Substitutions in a minibinder against an NADH:ubiquinone oxidoreductase 30 kDa subunit domain protein

Target, from the TACK group of archaea: MRELAERVASELGGESGESPGFAWVRVPPEKMLEAARMIREAGLEHVKAVTAIDRPEEGEIEVVYHASSYEPGRRGVLALRTSVPRDDPRLPSLVGVWPSAEYMEREQWEMLGVVFEGHPRLERLLLPEDFEGVHPLRKDYEVRTA

Starting binder, 78 residues: GRSLAFLEFLNLLDHMLSELGEDDSPNFYVRARRRGDRIVVQFYLGDDVFVYTFDSKDYPDAFEVIQQSVIDWIAEDQ

Predicted complex (target, then binder):
């Protein structure tokens, strides 16, 4: 994973590194689609999670795709990351690269307002509340950041 | 089944966050939501809000992603 992250960063003018657990690569939002294609072509055909991190002090939202593979014997996750302005948080949808991201991107749009341009169904995710709080299980906290 | 290990996952996450949040910070809120086969987890680390989405079929591997993100946040804060 480290070598793949370095290659993507080099090709697209990004940064790469390794946190205590995962190799990561960071590119500008406009390079996310190209980065995702490179990562998929390298054999990471699955996204385990999409994470959005609201960072009010930096005025940014960071978006992270945790790419992986279902292939036996291929272990590891590569974190593909970018940051977008908190007051206009948008990037291209990666559903065309990883179809499994479709619902994960919808959830991030609903929760933090991140717009995934070209996503087929953002307007259809305004769902009624169907959640339960979990800390403890009977707590129904909802935290609003904007 | 393994997809029903949801409560065990939340207890592990709660334990991990409580050990890391020994400071005065009052804002360790963990909320998890189930939407069909998807899990949405939202929590605070300091002023930052983390929102994770993953397929429930990715248990327990999805736990590692969240756990590692918390470790990375601590390392960046140093």
């Amino acid at each position: 994973m480290r070598e793949l992250a370095e290659r993507v960063a080099s090709e697209l003018g990004g940064e790469s590194g390794e946190s205590p657990g995962f190799a990561w690569v960071r590119v500008p939002p406009e390079k996310m689609l190209e980065a995702a294609r490179m990562i998929r072509e390298a054999g990471l055909e699955h996204v385990k999670a999409v994470t959005a991190i609201d960072r009010p002090e930096e005025g940014e939202i960071e978006v992270v795709y945790h790419a992986s593979s279902y292939e036996p014997g291929r272990r590891g996750v590569l974190a593909l990351r970018t940051s977008v302005p908190r007051d206009d948080p948008r990037l291209p949808s990666l559903v065309g690269v990883w179809p499994s991201a479709e619902y994960m991107e919808r959830e991030q749009w609903e929760m933090l307002g991140v717009v995934f341009e070209g996503h087929p169904r953002l307007e259809r995710l305004l769902l009624p509340e169907d959640f339960e709080g979990v800390h403890p299980l009977r707590k129904d906290y909802e935290v609003r950041t904007a | 089944g393994r997809s029903l290990a949801f409560l065990e996952f939340l207890n592990l996450l709660d334990h991990m966050l409580s050990e890391l949040g020994e400071d005065d910070s009052p804002n360790f809120y963990v909320r998890a939501r189930r939407r069909g086969d998807r899990i949405v987890v939202q929590f605070y680390l300091g002023d930052d809000v983390f929102v994770y989405t993953f397929d429930s079929k990715d248990y327990p591997d999805a736990f590692e992603v969240i756990q590692q993100s918390v470790i990375d946040w601590i390392a960046e804060d140093q």

The site centres on target strand residues A49 to D54, which pair with binder strand 3. Target Y103 to L112 lie beside binder strands 2 and 3, and target S19 to F22 meet binder helix 2. All structures and outcomes here are model predictions, untested by experiment. Each step modifies the reference, the best design so far, and is compared with it.

Step 1 is T53V+D58S. Binder T53, in strand 3, hydrogen-bonds to the target V50 backbone and lies against M104 and E107, while loop residue D58 hydrogen-bonds to target H46. Per the model, the pair probably leaves affinity unaltered, and the reference stays. V53 keeps the backbone pairing and packing, but both side-chain hydrogen bonds disappear, suggesting that they contribute little.

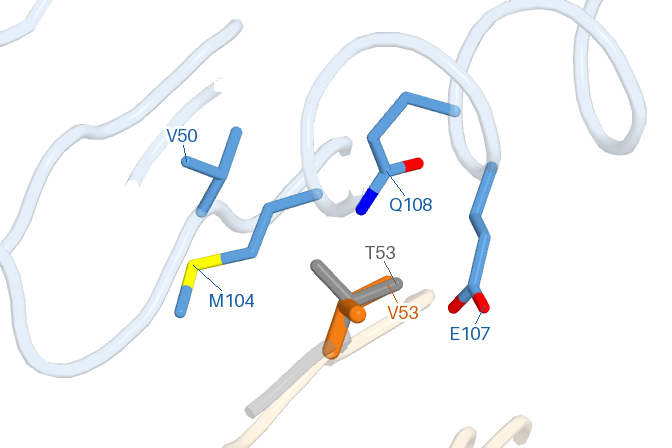
T53V beside target V50, M104, E107 and Q108, with the old side chain gray, the new one orange and target residues blue. The close-ups each come from a single predicted structure, whose polar contacts are dashed; the description keeps to bonds found in a majority of the models.

Step 2 is D47K, at a binder loop aspartate near the like-charged target E57. Were the binder to adopt it, no change in binding would be expected, so it is set aside. K47 forms a salt bridge with E57, but water may screen this pair too well for it to matter.

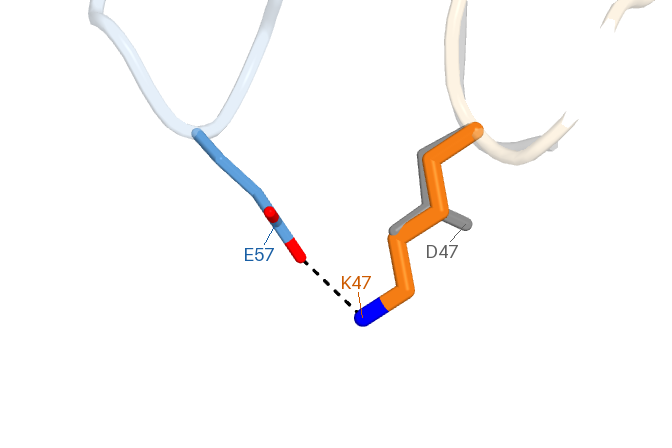
D47K beside target E57.

Step 3 is E64P, at a helix 2 residue without steady target contact. The complex is predicted to form less readily, and the reference stays. No reliable pose emerges, plausibly because proline lacks the amide hydrogen that a helix needs.

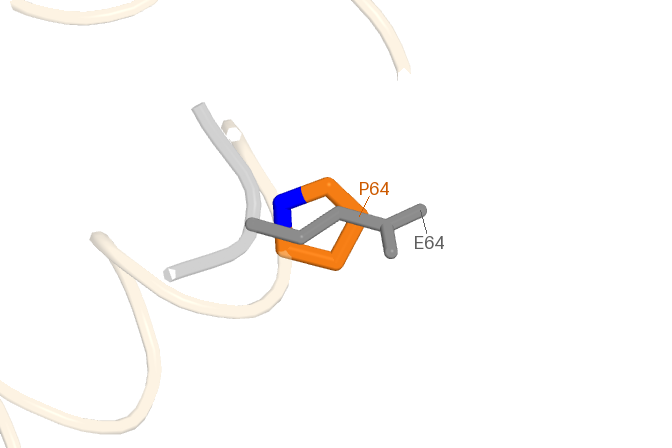
E64P, with no target residue close enough to draw.

Step 4 is Y52F+D72E. Binder Y52, in strand 3, rests on target T51, and D72, in helix 2, hydrogen-bonds to target S19. Predicted binding is improved, and the variant becomes the reference. Both contacts survive a shift in pose, and E72 takes over from binder E76 in a salt bridge with target R81. Glutamate's reach or the removed tyrosine hydroxyl may help, but their effects are not separated.

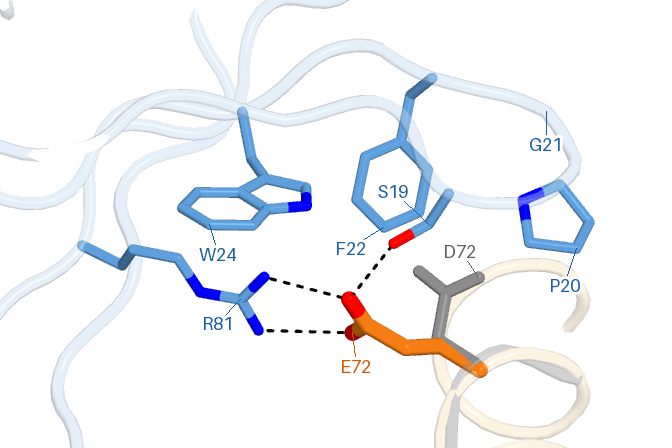
D72E with target S19 to F22, W24 and R81.

Step 5 is V65I, at a helix 2 valine touching target H66. The model rates this a probably better binder, and it is carried forward. The pose shifts, and I65 reaches target F22 as well as H66. The extra carbon likely fills space beside these rings.

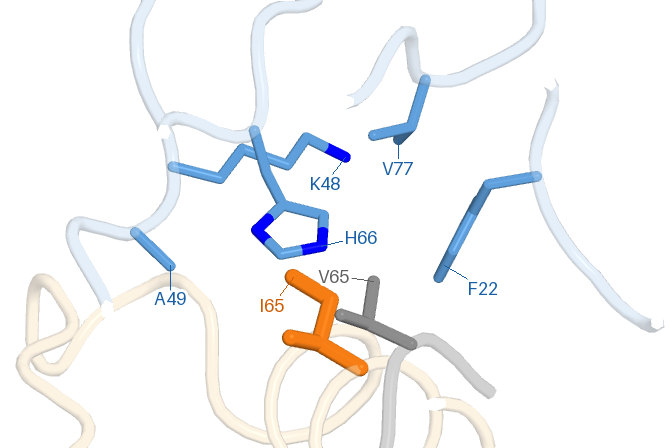
V65I with target F22, K48, A49, H66 and V77.

Step 6 is R38H+T53V. Binder R38, in strand 2, touches target Y103 and forms a salt bridge with E107, while T53 now hydrogen-bonds to Q108. Modelled with the target, the variant is seemingly a stronger binder and becomes the reference. Both polar links go as the pose shifts, and H38 and V53 each contact Y103 and M104. Packing may outweigh polar bonding here, though neither substitution is tested alone.

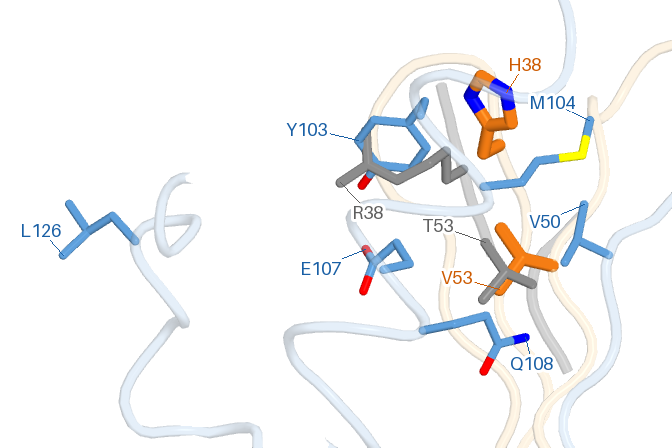
R38H+T53V with target V50, Y103, M104, E107, Q108 and L126.

Step 7 is D48K+V53I. In binder strand 3, D48 forms a salt bridge with target R55 near E58, and V53 touches Y103, M104 and E107. Per the model, the pair probably lowers affinity, and it is dropped. K48 trades the bridge for contact with P56, I53 exchanges Y103 for Q108, and the shifted pose separates binder I65 from F22. Either charge reversal or added bulk could be responsible.

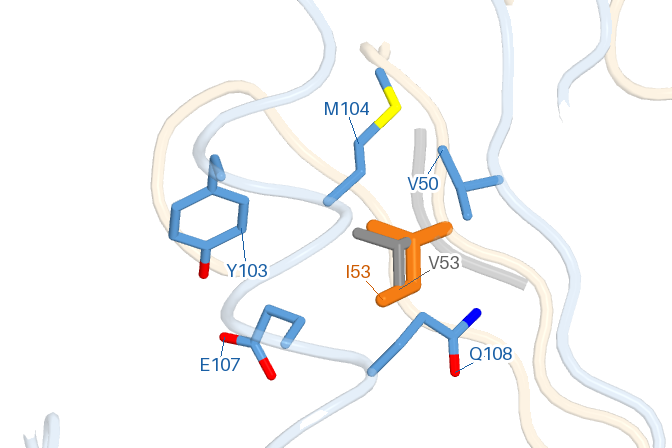
V53I with target V50, Y103, M104, E107 and Q108.

Step 8 is R2H+Q68V. Binder R2, in helix 1, has no steady target contact, while Q68, in helix 2, touches target G21 and F22 and hydrogen-bonds to the G21 backbone. The expected result is an improvement in binding, and both are retained. V68 lies against P20 and F22, H2 stays clear of the target, and binder R33 gains a salt bridge with E129. Valine plausibly suits those nonpolar rings, although R2H may contribute.

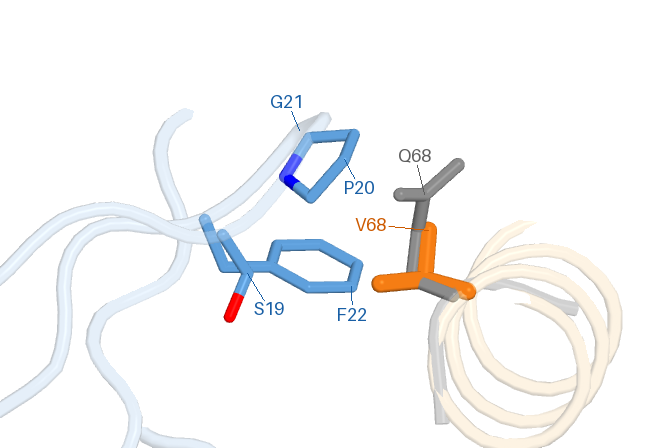
Q68V with target S19, P20, G21 and F22.

Step 9 is R31K, at a strand 1 arginine that forms a salt bridge with target D140 and touches E142. The modelled complex forms about as readily, and the reference stays. K31 has no steady contact, and binder L10 and V68 lose target Y141 and P20, respectively. The D140 bridge appears dispensable.

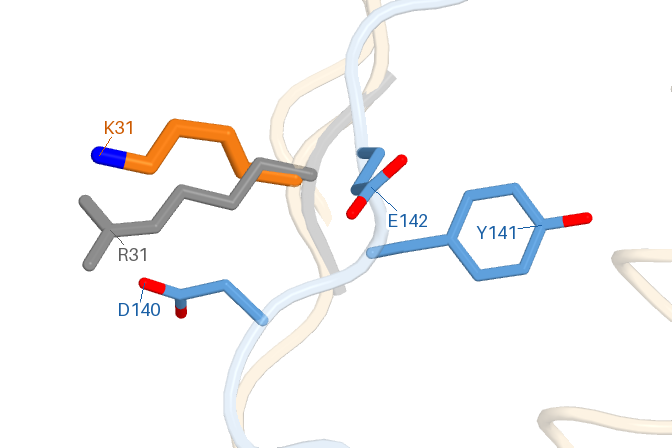
R31K with target D140, Y141 and E142.

Step 10 is Y59D+W73R, at two helix 2 residues without steady target contact. Predicted binding is severely impaired, and the pair is discarded. The model cannot place the binder with confidence. Replacing aromatic side chains with charged ones may disturb the binder's own fold.

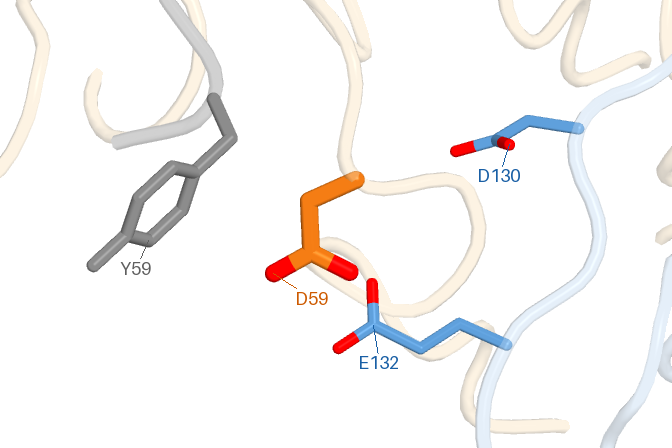
Y59D, overlaid on the reference pose, with target D130 and E132.

Step 11 is V30I, at a strand 1 valine whose backbone pairs with target V143. This is probably a much worse binder in the model, and it is not kept. The pairing disappears, the pose shifts, and binder R33 and R35 lose contacts with E129. Isoleucine may be too large for the strands to meet closely.

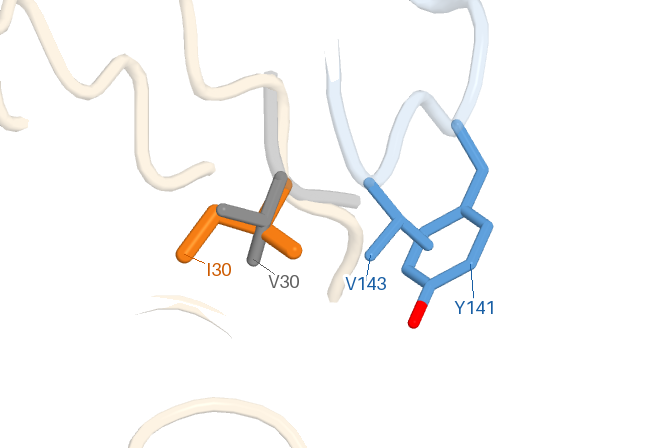
V30I with target Y141 and V143.

Step 12 is F50I+Y59D. Binder F50, in strand 3, lies against target I53, whereas Y59 has no steady partner. The modelled variant appears to bind far more weakly and is dropped. No dependable pose is available to show which substitution is responsible.

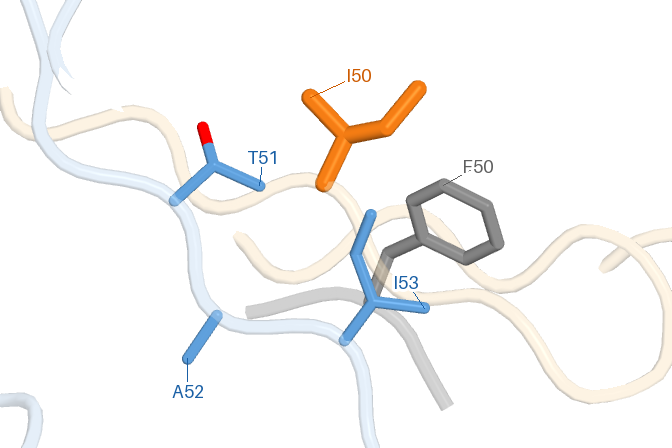
F50I, overlaid on the reference pose, with target T51, A52 and I53.

Step 13 is F50I alone, again replacing the ring against target I53. Per the model, it probably lowers affinity sharply, and the reference stays. I50 still touches I53, but the binder loses the D48 bridge to R55 and the R33 and R35 contacts with E129. The larger, flat ring may seat the strand better. F50I could thus account for step 12 without Y59D.

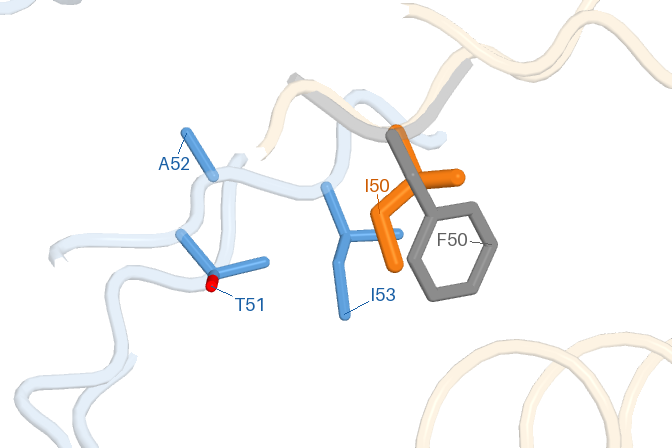
F50I with target T51, A52 and I53.

Step 14 is V49T+W73R. Binder V49, in strand 3, pairs with the target D54 backbone, and W73 has no steady target contact. A large loss of binding is expected, so neither is kept. T49 preserves the pairing, but the pose shifts, contacts with Y141 and E129 are lost, and R73 meets the like-charged target R55. Repulsion may contribute, though the two substitutions are not separated.

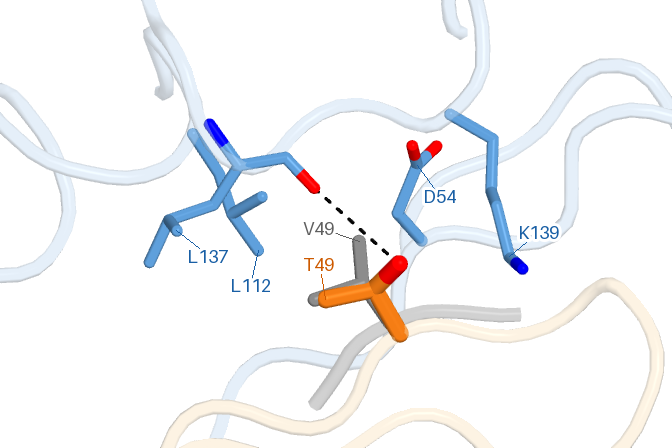
V49T with target D54, L112, L137 and K139.

Step 15 is E64P on the current reference, where this helix 2 glutamate touches target F22. The complex is predicted to form far less readily, and the substitution is discarded. As in step 3, no reliable pose is found, consistent with a distorted helix.

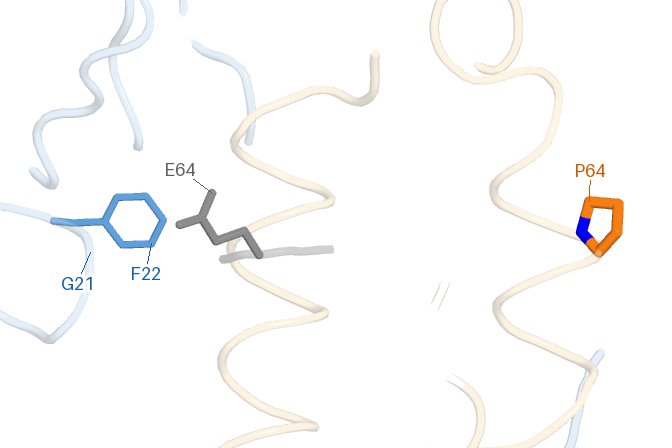
E64P, overlaid on the reference pose, with target G21 and F22.

Step 16 is R34S+R35D, in binder strand 1. R34 forms a salt bridge with target D130 and pairs with the K139 backbone, while R35 bridges to E107, E110 and E129. Predicted binding is impaired, and the reference stays. In the shifted pose, S34 has no steady contact and D35 only grazes Y103. Together they probably spoil the charge match with this acidic patch.

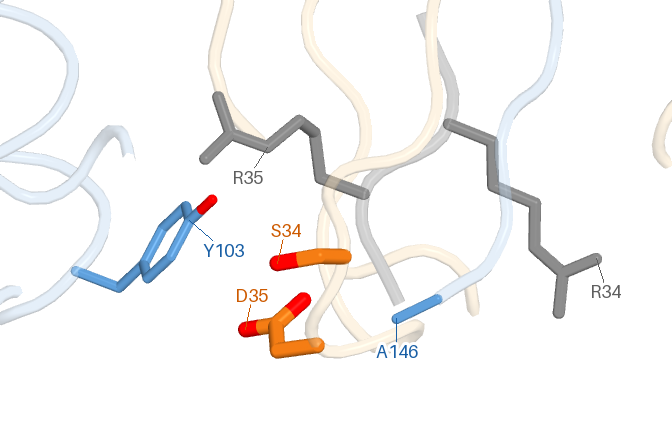
R34S+R35D, with the old binder overlaid on the new pose, beside target Y103 and A146.

Step 17 is E64P+W73R in helix 2, where only E64 steadily touches the target, at F22. The model marks this as probably a far worse binder, and it is dropped. The pose is unresolved, as with E64P alone, so the role of W73R remains open.

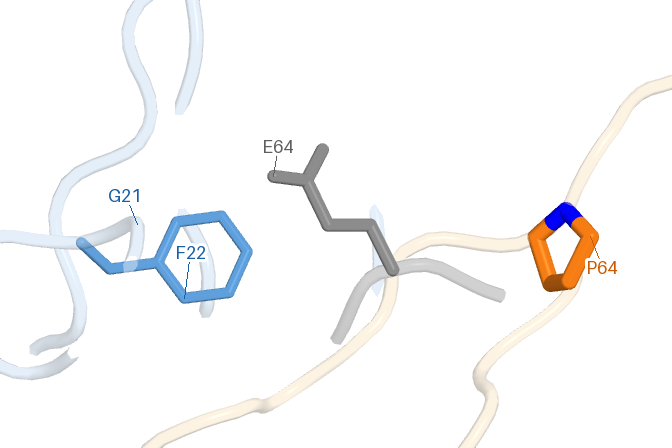
E64P, overlaid on the reference pose, with target G21 and F22.

Step 18 is W73R alone, at the tryptophan lacking steady target contact. The modelled variant is seemingly a much weaker binder, and the reference stays. R73 also lacks a steady partner, yet the pose shifts and contacts with Y141 and E129 are lost. Repulsion from R55 is therefore not needed to explain step 14. Tryptophan may instead support the binder's fold.

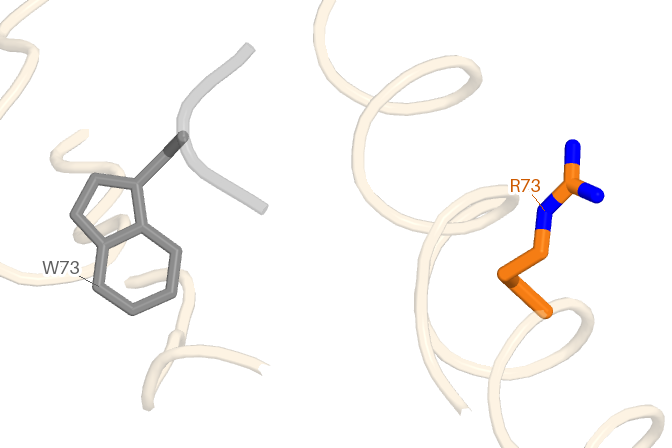
W73R, with the old binder overlaid on the new pose and no target residue close enough to draw.

The best design is that of step 8, carrying R2H+R38H+Y52F+T53V+V65I+Q68V+D72E. It has a confidently modelled interface and is predicted to bind far better than the start.

Final binder: GHSLAFLEFLNLLDHMLSELGEDDSPNFYVRARRRGDHIVVQFYLGDDVFVFVFDSKDYPDAFEIIQVSVIEWIAEDQ

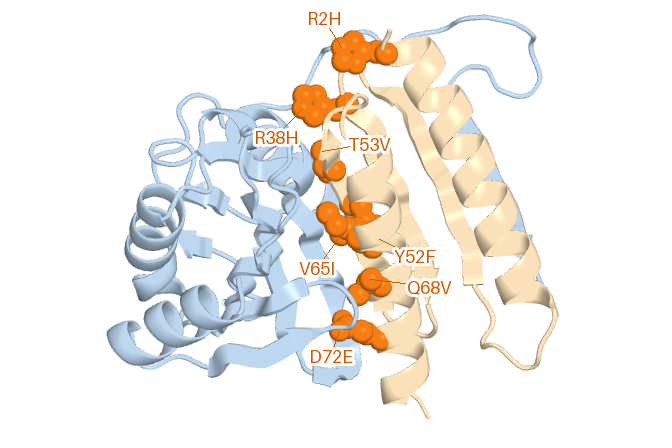
The final complex, with the target pale blue, the binder pale orange and side chains that differ from the start as orange spheres.

For this target, the predictions favor backbone pairing along two binder strands: positions 49 to 53 against target V50 to D54, and 30 to 34 against K139 to V143. They prefer phenylalanine at binder 50 and valine at 30 over isoleucine, and isoleucine at 65 against target F22 and H66. With evidence only from paired substitutions, they also favor H38 and V53 against target Y103 and M104, V68 against P20 and F22, F52 with E72, D48 facing R55, and arginines at 34 and 35 facing the acidic patch. Salt bridges from binder 31 and 47 appear optional. The predictions argue against proline at 64 in helix 2 and against replacing W73 with arginine, even though W73 has no steady contact with the target.